User: A small binder has to cover a greasy patch of phenylalanine, methionine and proline side chains, answer the positive charges beside it, and pair with a strand whose backbone is open. How does a design meet all three demands? The target is a nucleotidyltransferase domain-containing protein from unclassified Clostridium, and the sequence may be one domain of it.
Target: MCELIPLKLADGTSINVSEYKISKLKRYLEIFPLIKSVDKVILFASALESRCREDSDIDFLFFYNDRKQFHHDMSYVLPNYFPESCYDDKLRFPTGSTSMSGAFADAQTKGVVIYKTPMKP
Starting binder, 69 residues: MDREEKRVTFTLPDGSRPVVIMTATDYGDGRRMYLIHLPRLPKKELAEAFRQIFAFVDDVDRRKAEAAQ

The predicted pose of the binder on its target:
């Protein structure tokens, strides 16, 4: 069991997240805007639930604008901004299209968009 | 639904053997999802892990695109 604590997002809204993960999530929120290939990130599962434990993973679903740039960013940029933190997290990302159905119902129905790249005019 | 998995084990100086688990799930309707379980790794090993992750992703994507032709 864990306490859910407010985490303020860049758009000014707040979501309730695991007390064990809030510091790491704040760090991720500082990093996502630096990775231009990321279009949207959904947080889901135990980090949003009072059933969480200290040893629970953080579950992310990533959507991206450009596959080659996303590969580069995840391989070279992300580790440079987050070298000393634990990467005991589950990273998920679709190929190509952002259309999702079926097995991802939990992420898309119970998850929260924690980052969305601002649209360019 | 079709599922493919690859594991890469590192051996660290302290004797520990963390494992990166890479899973590709093909849902049969043109969608594919990659799940990466990324353990705690020192910076050098982490960079290698990402290189292997995206080599796996590129390989799966290539094989599946060829099969769809």
């Amino acid at each position: 069991m864990c306490e859910l604590i407010p985490l303020k997002l860049a758009d000014g809204t707040s979501i309730n997240v695991s007390e064990y993960k809030i510091s790491k999530l704040k760090r991720y929120l500082e990093i996502f805007p630096l990775i231009k290939s990321v279009d949207k990130v959904i947080l889901f599962a135990s980090a949003l639930e009072s059933r969480c434990r200290e040893d629970s993973d953080i579950d992310f679903l990533f959507f991206y604008n450009d596959r080659k740039q996303f590969h580069h960013d995840m391989s070279y940029v992300l580790p440079n901004y987050f070298p000393e933190s634990c990467y005991d997290d589950k990273l998920r990302f679709p190929t190509g299209s952002t259309s999702m159905s079926g097995a991802f119902a939990d992420a898309q129905t119970k998850g929260v968009v924690i980052y969305k790249t601002p649209m360019k005019p | 639904m079709d599922r493919e998995e690859k594991r890469v084990t590192f051996t660290l100086p302290d004797g520990s053997r963390p494992v990166v688990i890479m899973t590709a799930t093909d849902y049969g309707d043109g969608r594919r999802m990659y799940l990466i379980h990324l353990p705690r790794l020192p910076k050098k090993e982490l960079a290698e892990a990402f290189r292997q992750i995206f080599a796996f992703v590129d390989d799966v994507d290539r094989r599946k695109a060829e099969a769809a032709q």

Reply: Look at two parts of the binder. Its strand 3 runs along the target strand, with the backbones of R32, Y34 and I36 pairing with target T95, F93 and L91. Its helix 1 lays F50, F54 and V57 over target residues including M74, P79 and F93, while D58 and D61 face target R67. The structures here are predicted, and each verdict on binding comes from scoring those predictions, not from an experiment.

User: Start with I36L in strand 3. I36 pairs through its backbone with target L91 and rests its side chain on target F93. Is this binder worse after the replacement than the reference, which for now is the starting design?

Reply: No, it is predicted to bind about the same, so the reference stays. L36 keeps the backbone pairing and touches both L91 and F93 on the target. The likely reason is that one greasy side chain stands in for another of equal size.

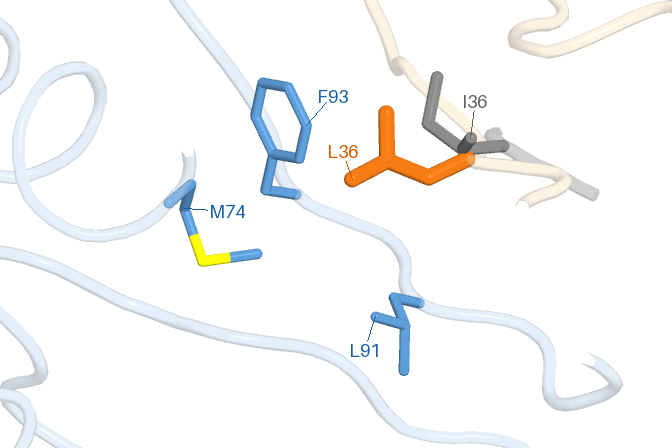
I36L, with the old side chain in gray, the new one in orange, and target M74, L91 and F93 in blue. Throughout, dashed lines are the polar contacts of just the one model drawn; only those that persist from model to model count as bonds in the text.

User: Next, R32K, also in strand 3. R32 pairs through its backbone with target T95 and lies against it. Is this an upgrade over the reference?

Reply: No, it's a predicted sideways move, and R32 stays. K32 still lies against T95, though the model no longer shows the backbone pairing. Lysine keeps the positive charge and a long chain, which may be why little changes.

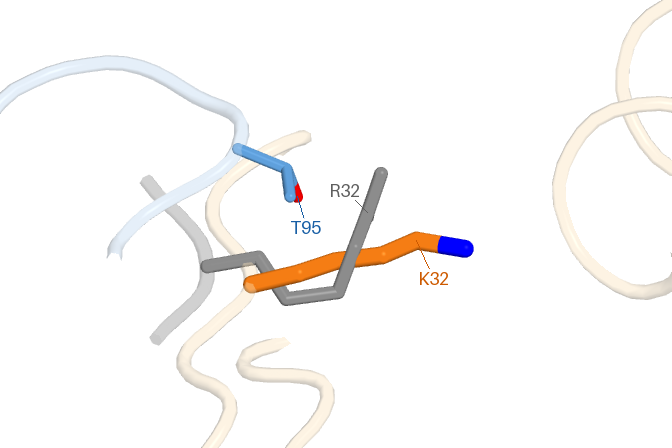
R32K beside target T95.

User: Now V57A in helix 1, where V57 touches target F93. If that were the only difference from the reference, would binding remain the same?

Reply: No, it is predicted to increase, and A57 joins the reference. A57 still touches F93, and binder Y34 now reaches target T95, while D61 no longer lies against target R67. A smaller side chain probably fits better against the F93 ring.

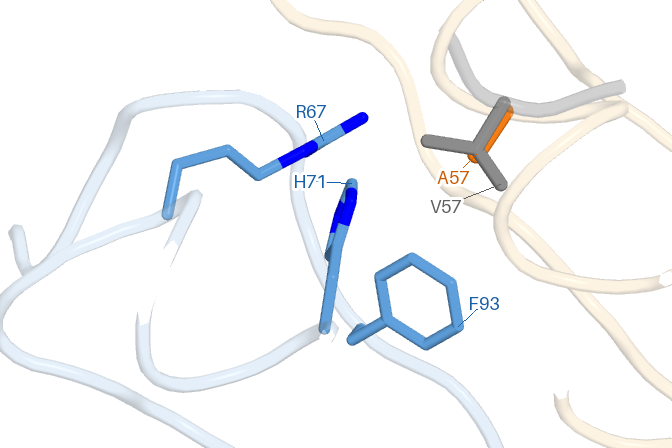
V57A, with target R67, H71 and F93.

User: The next step is A57I, at the same position. A57 sits against target F93. Is the binder worse than the reference after this?

Reply: Yes, it is predicted to bind worse, so A57 stays. The model doesn't settle on a trustworthy placement, so I57's contacts can't be read. With V57A in mind, bulk looks unwelcome here.

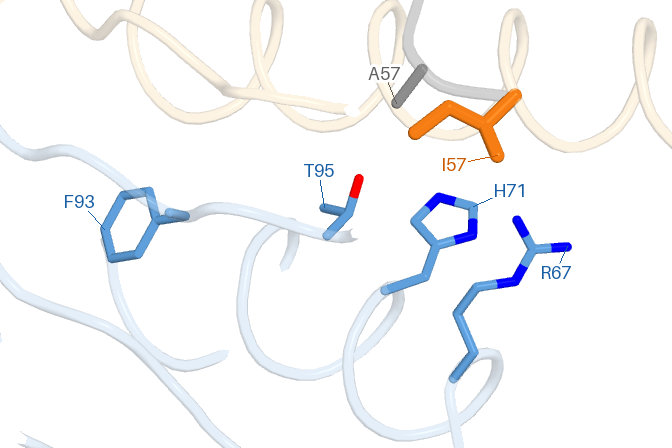
A57I, with target R67, H71, F93 and T95.

User: Two replacements in helix 1 come together: F50L/F54Y. F50 covers target M74, S75, L78, P79 and L91; F54 covers target F70, H71, M74 and F93. Is the pair an upgrade?

Reply: No, it's a predicted downgrade, and both phenylalanines stay. No reliable new contacts emerge. Y54 would bring a polar hydroxyl to a greasy site, a plausible cost, but this step can't separate the two changes.

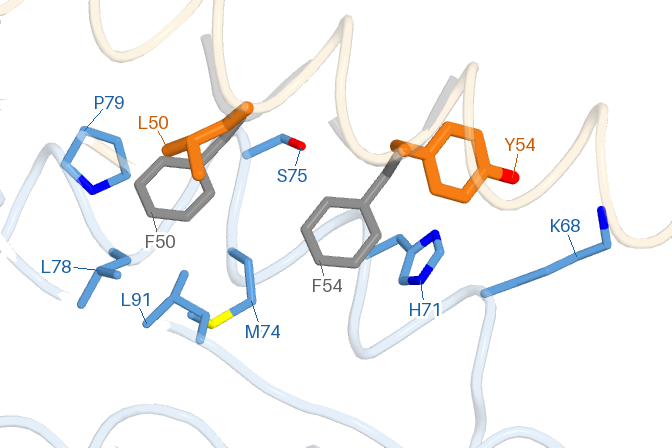
F50L/F54Y, with target K68, H71, M74, S75, L78, P79 and L91.

User: What about I36L again, now that A57 is in the reference? I36 pairs through its backbone with target L91. If this were the only difference, would binding remain the same?

Reply: No, this time it is predicted to decrease, and I36 stays. The model gives no dependable pose for L36. The same replacement was neutral beside V57, so its effect depends on the background, and the contacts don't say why.

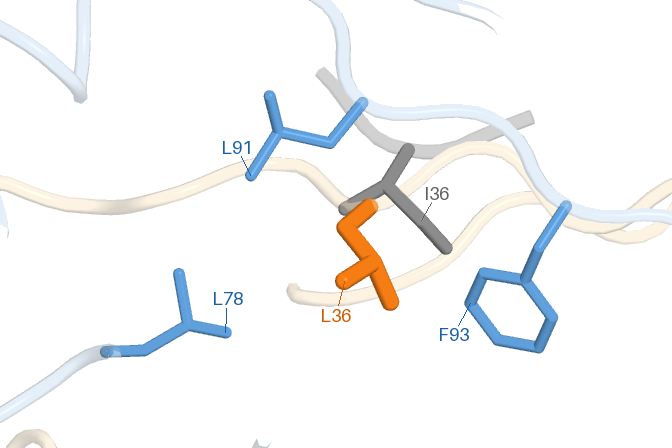
I36L in the A57 background, with target L78, L91 and F93.

User: Then F54N in helix 1. F54 touches target F70, H71, M74 and F93. Is the binder worse after it than the reference?

Reply: Yes, it is predicted to bind worse, so F54 stays. N54's placement is too uncertain to list contacts. Asparagine is small and polar, and likely a poor replacement for an aromatic ring among greasy neighbours.

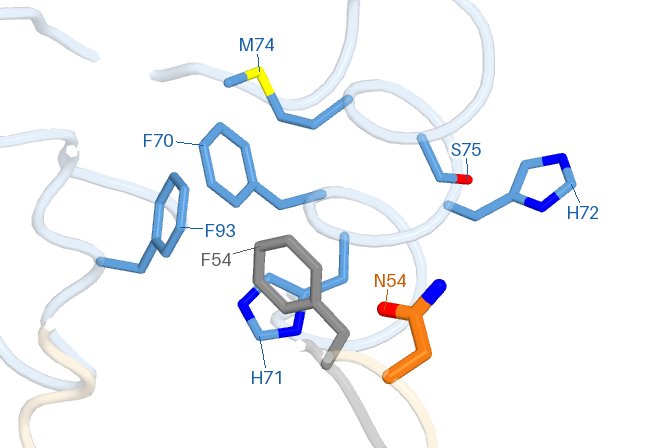
F54N, with target F70, H71, H72, M74, S75 and F93.

User: Another pair: Y34F/D58E. In strand 3, Y34 pairs through its backbone with target F93 and touches F93 and T95; in helix 1, D58 hydrogen-bonds to target H71. Is this an upgrade?

Reply: No, it's a predicted downgrade, and both residues stay. Neither new side chain gets a reliable placement. Y34F removes a hydroxyl and D58E lengthens an acid without changing its charge; which one hurts remains open.

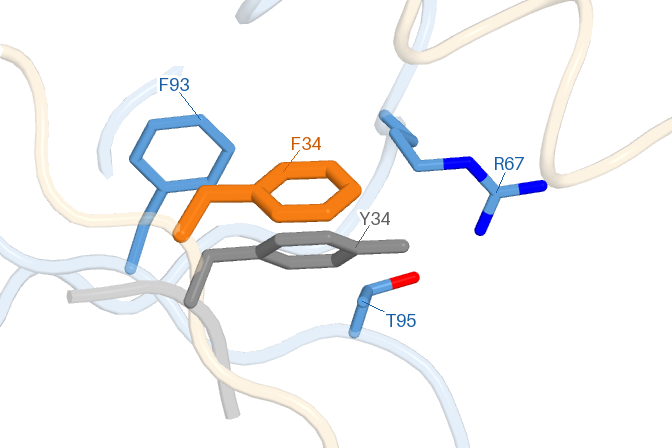
The Y34F half of Y34F/D58E, with target R67, F93 and T95.

User: Now F50M/F54Y. F50 still covers target M74, S75, L78, P79 and L91, and F54 covers target F70, H71, M74 and F93. If these were the only differences, would binding remain the same?

Reply: No, it is predicted to decrease greatly, so the reference is unchanged. Again there is no dependable pose to read. Two aromatic contacts are altered at once, one losing its ring and one gaining a hydroxyl, and the blame can't be divided.

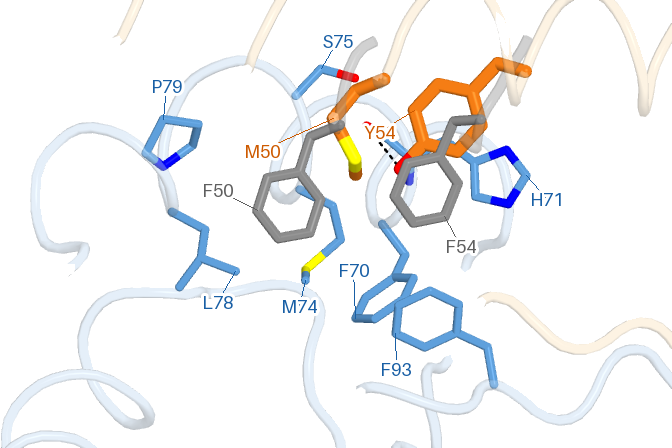
F50M/F54Y, with target F70, H71, M74, S75, L78, P79 and F93.

User: Moving to a loop, R40H. R40 rests against target C86. Is the binder worse than the reference afterwards?

Reply: No, it is predicted to bind about the same, and R40 stays. H40 leaves C86, touches target E84 and Y87, and its side chain hydrogen-bonds to the backbone of E84. The new contacts probably just offset the lost one.

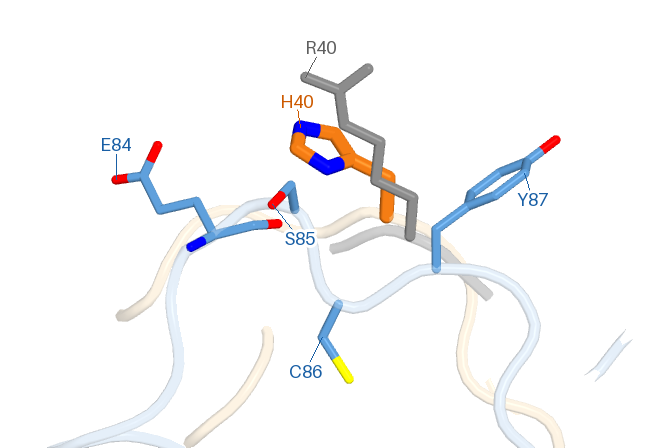
R40H, with target E84, S85, C86 and Y87.

User: In the same loop, L38S. L38 pairs through its backbone with target D89. Is that an upgrade?

Reply: No, it's a predicted downgrade, so L38 stays. The model is unsure where S38 goes. Serine swaps a greasy side chain for a small polar one, which may suit this edge less well.

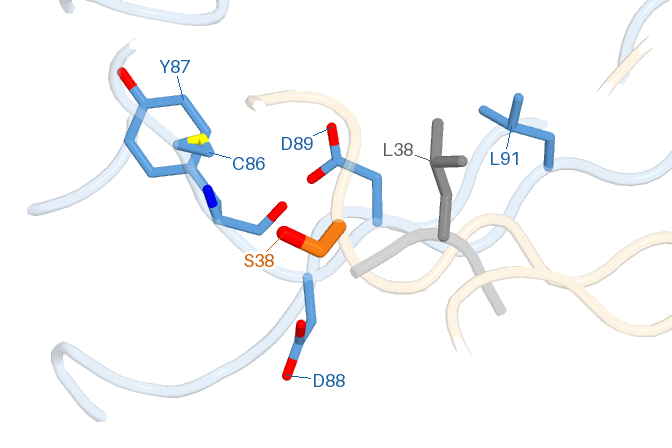
L38S, laid onto the earlier design's pose, with target C86, Y87, D88, D89 and L91.

User: Next is F50L alone. F50 covers target M74, S75, L78, P79 and L91. If this were the only difference, would binding remain the same?

Reply: Yes, it is predicted to remain about the same, and F50 stays in the reference. L50 keeps S75, L78 and P79 but gives up M74 and L91. A greasy side chain seems to be enough here, even without the ring.

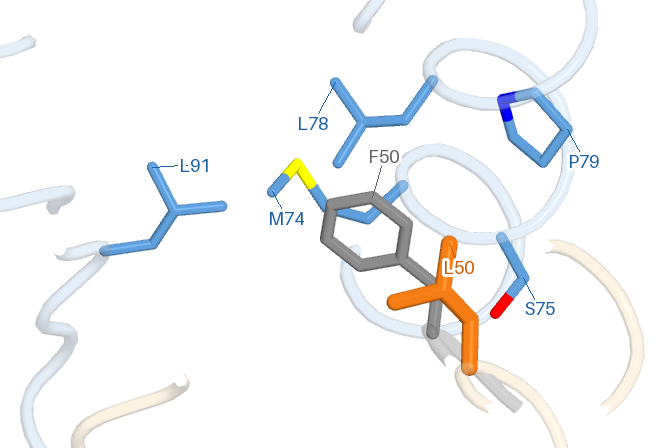
F50L, with target M74, S75, L78, P79 and L91.

User: And F54L alone? F54 touches target F70, H71, M74 and F93. Is the binder worse than the reference?

Reply: Yes, it is predicted to bind worse, so F54 stays. L54 holds only H71. Leucine is greasy too, so the loss suggests that this site needs the ring's breadth as well as its greasiness.

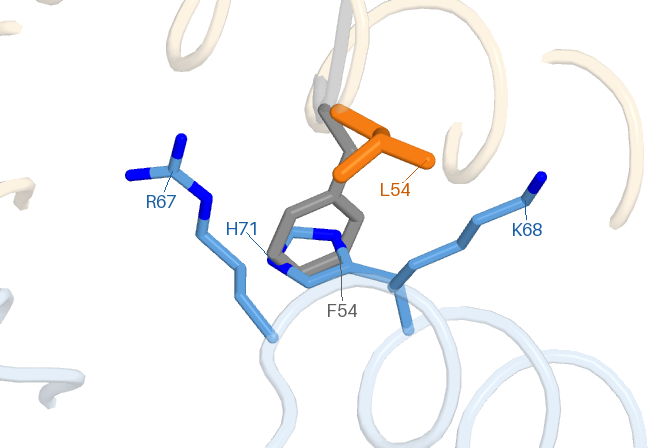
F54L, with the old binder laid onto the new pose and target R67, K68 and H71.

User: The next step is D29G, in a loop where D29 has no steady contact with the target. Is it an upgrade?

Reply: Yes, it's a predicted upgrade, and G29 joins the reference. G29 touches nothing steadily either, but the backbone of neighbouring G30 now hydrogen-bonds to target T95, and L38 reaches target C86. Glycine's flexibility may help the loop settle, though the contacts don't prove it.

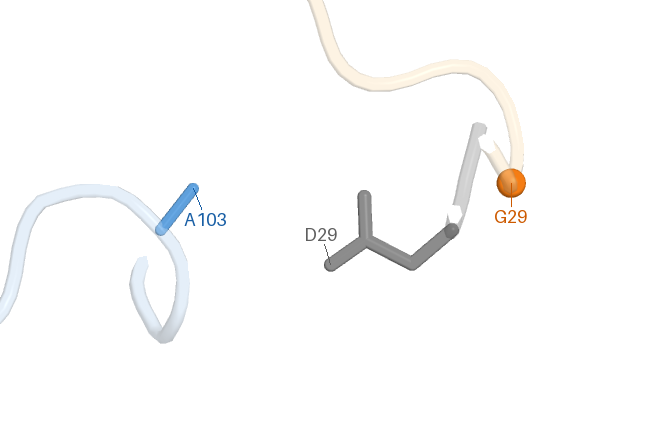
D29G, with target A103.

User: Back in helix 1, L46F. L46 touches target P79 and P83. If this were the only difference, would binding remain the same?

Reply: No, it is predicted to decrease, so L46 stays. F46 keeps P79 but trades P83 for S85. Nearby, K43 loses its hydrogen bond to target N80 and F50 loses P79, so the bulkier ring may be disturbing its neighbours.

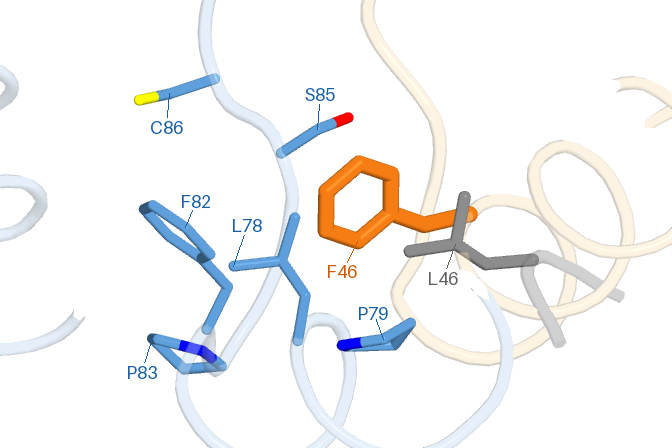
L46F, with target L78, P79, F82, P83, S85 and C86.

User: Now a strand 3 pair, I36P/H37Q. I36 pairs through its backbone with target L91 and touches its side chain; H37 lies against target K90. Is the binder worse after this than the reference?

Reply: No, it is predicted to bind far better, and P36 and Q37 both join the reference. That is surprising: P36 only grazes L91 and F93, its backbone pairing is gone, and Q37 has no steady contact. Elsewhere, L46 and F50 gain target C86 and Y34 regains T95. These contacts don't fully explain so large a gain, and the two changes can't be separated.

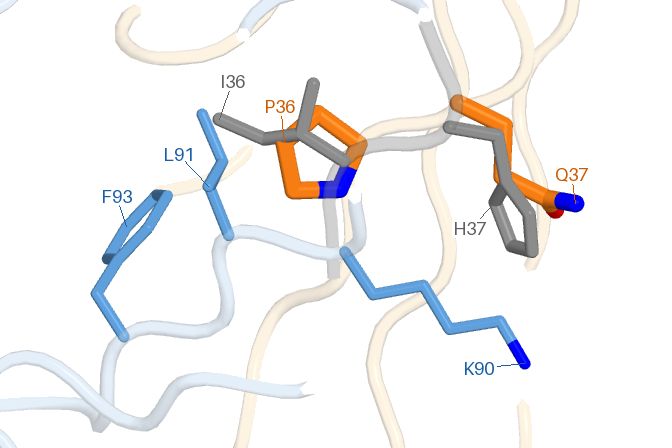
I36P/H37Q, with target K90, L91 and F93.

User: Then Y27Q in strand 2, where Y27 just grazes target F104. Is it an upgrade?

Reply: No, it's a large predicted downgrade, and Y27 stays. Q27 actually lies more firmly against F104, and K43, L46 and A47 gain contacts, while L38 loses C86. The contacts don't account for the drop; losing an aromatic side chain may matter in a way they miss.

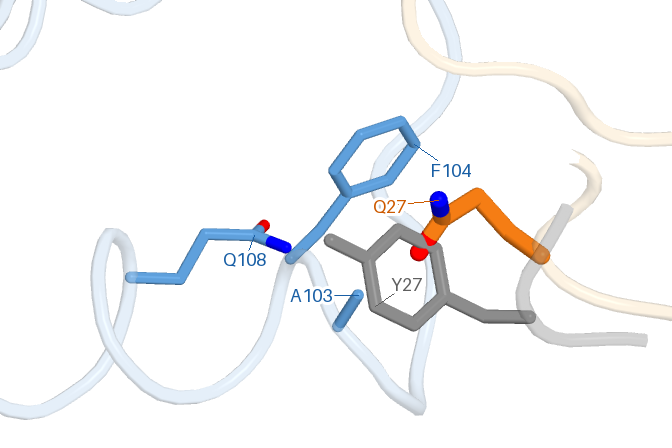
Y27Q, with target A103, F104 and Q108.

User: And L35I/F54V? L35, in strand 3, touches target K90 and R92; F54, in helix 1, touches target R67, F70, H71 and F93. If these were the only differences, would binding remain the same?

Reply: No, it is predicted to decrease greatly, so L35 and F54 stay. No trustworthy pose appears. Valine is much smaller than phenylalanine and probably leaves the patch underfilled, but L35I may contribute too.

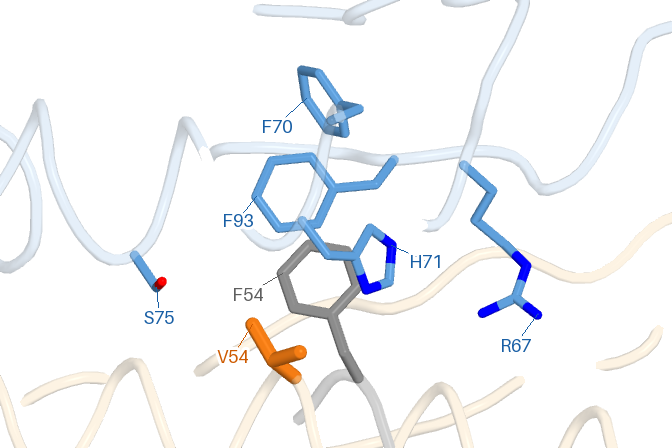
The F54V half of L35I/F54V, with target R67, F70, H71, S75 and F93.

User: Which design is best overall, then?

Reply: The one carrying V57A, D29G and I36P/H37Q, predicted to bind far better than the starting design.
Best design: MDREEKRVTFTLPDGSRPVVIMTATDYGGGRRMYLPQLPRLPKKELAEAFRQIFAFADDVDRRKAEAAQ

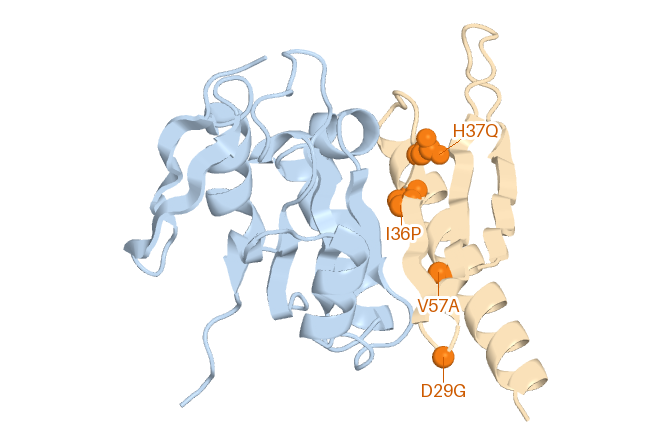
The whole complex, with the target in pale blue, the binder in pale orange, and the side chains that differ from the start as orange spheres.

User: So what does this target want from a binder?

Reply: Above all, the predictions favor an aromatic ring at 54, set among target R67, F70, H71 and F93. Asparagine and leucine each fail there alone, and the pairs that bring in tyrosine or valine fail too. Position 50 needs something greasy over target S75 and P79, and leucine does about as well as phenylalanine. Position 57 should stay small against target F93, and leucine suits 46 better than a bulky ring.

Along the strand, keep a long, positive side chain at 32 beside target T95, and keep Y34 paired with target F93. Keep L38 greasy near target C86; position 40 tolerates arginine or histidine. P36 with Q37 is favored as a pair, for reasons still unclear, and so is G29 in its loop. Keep Y27 as well, even though its contact is slight.

D58 and D61 both form salt bridges with target R67 in the final model, so acids make sense there, though neither was tested alone. Avoid polar or undersized side chains at 54, bulk at 57, and judging a replacement by its contacts alone.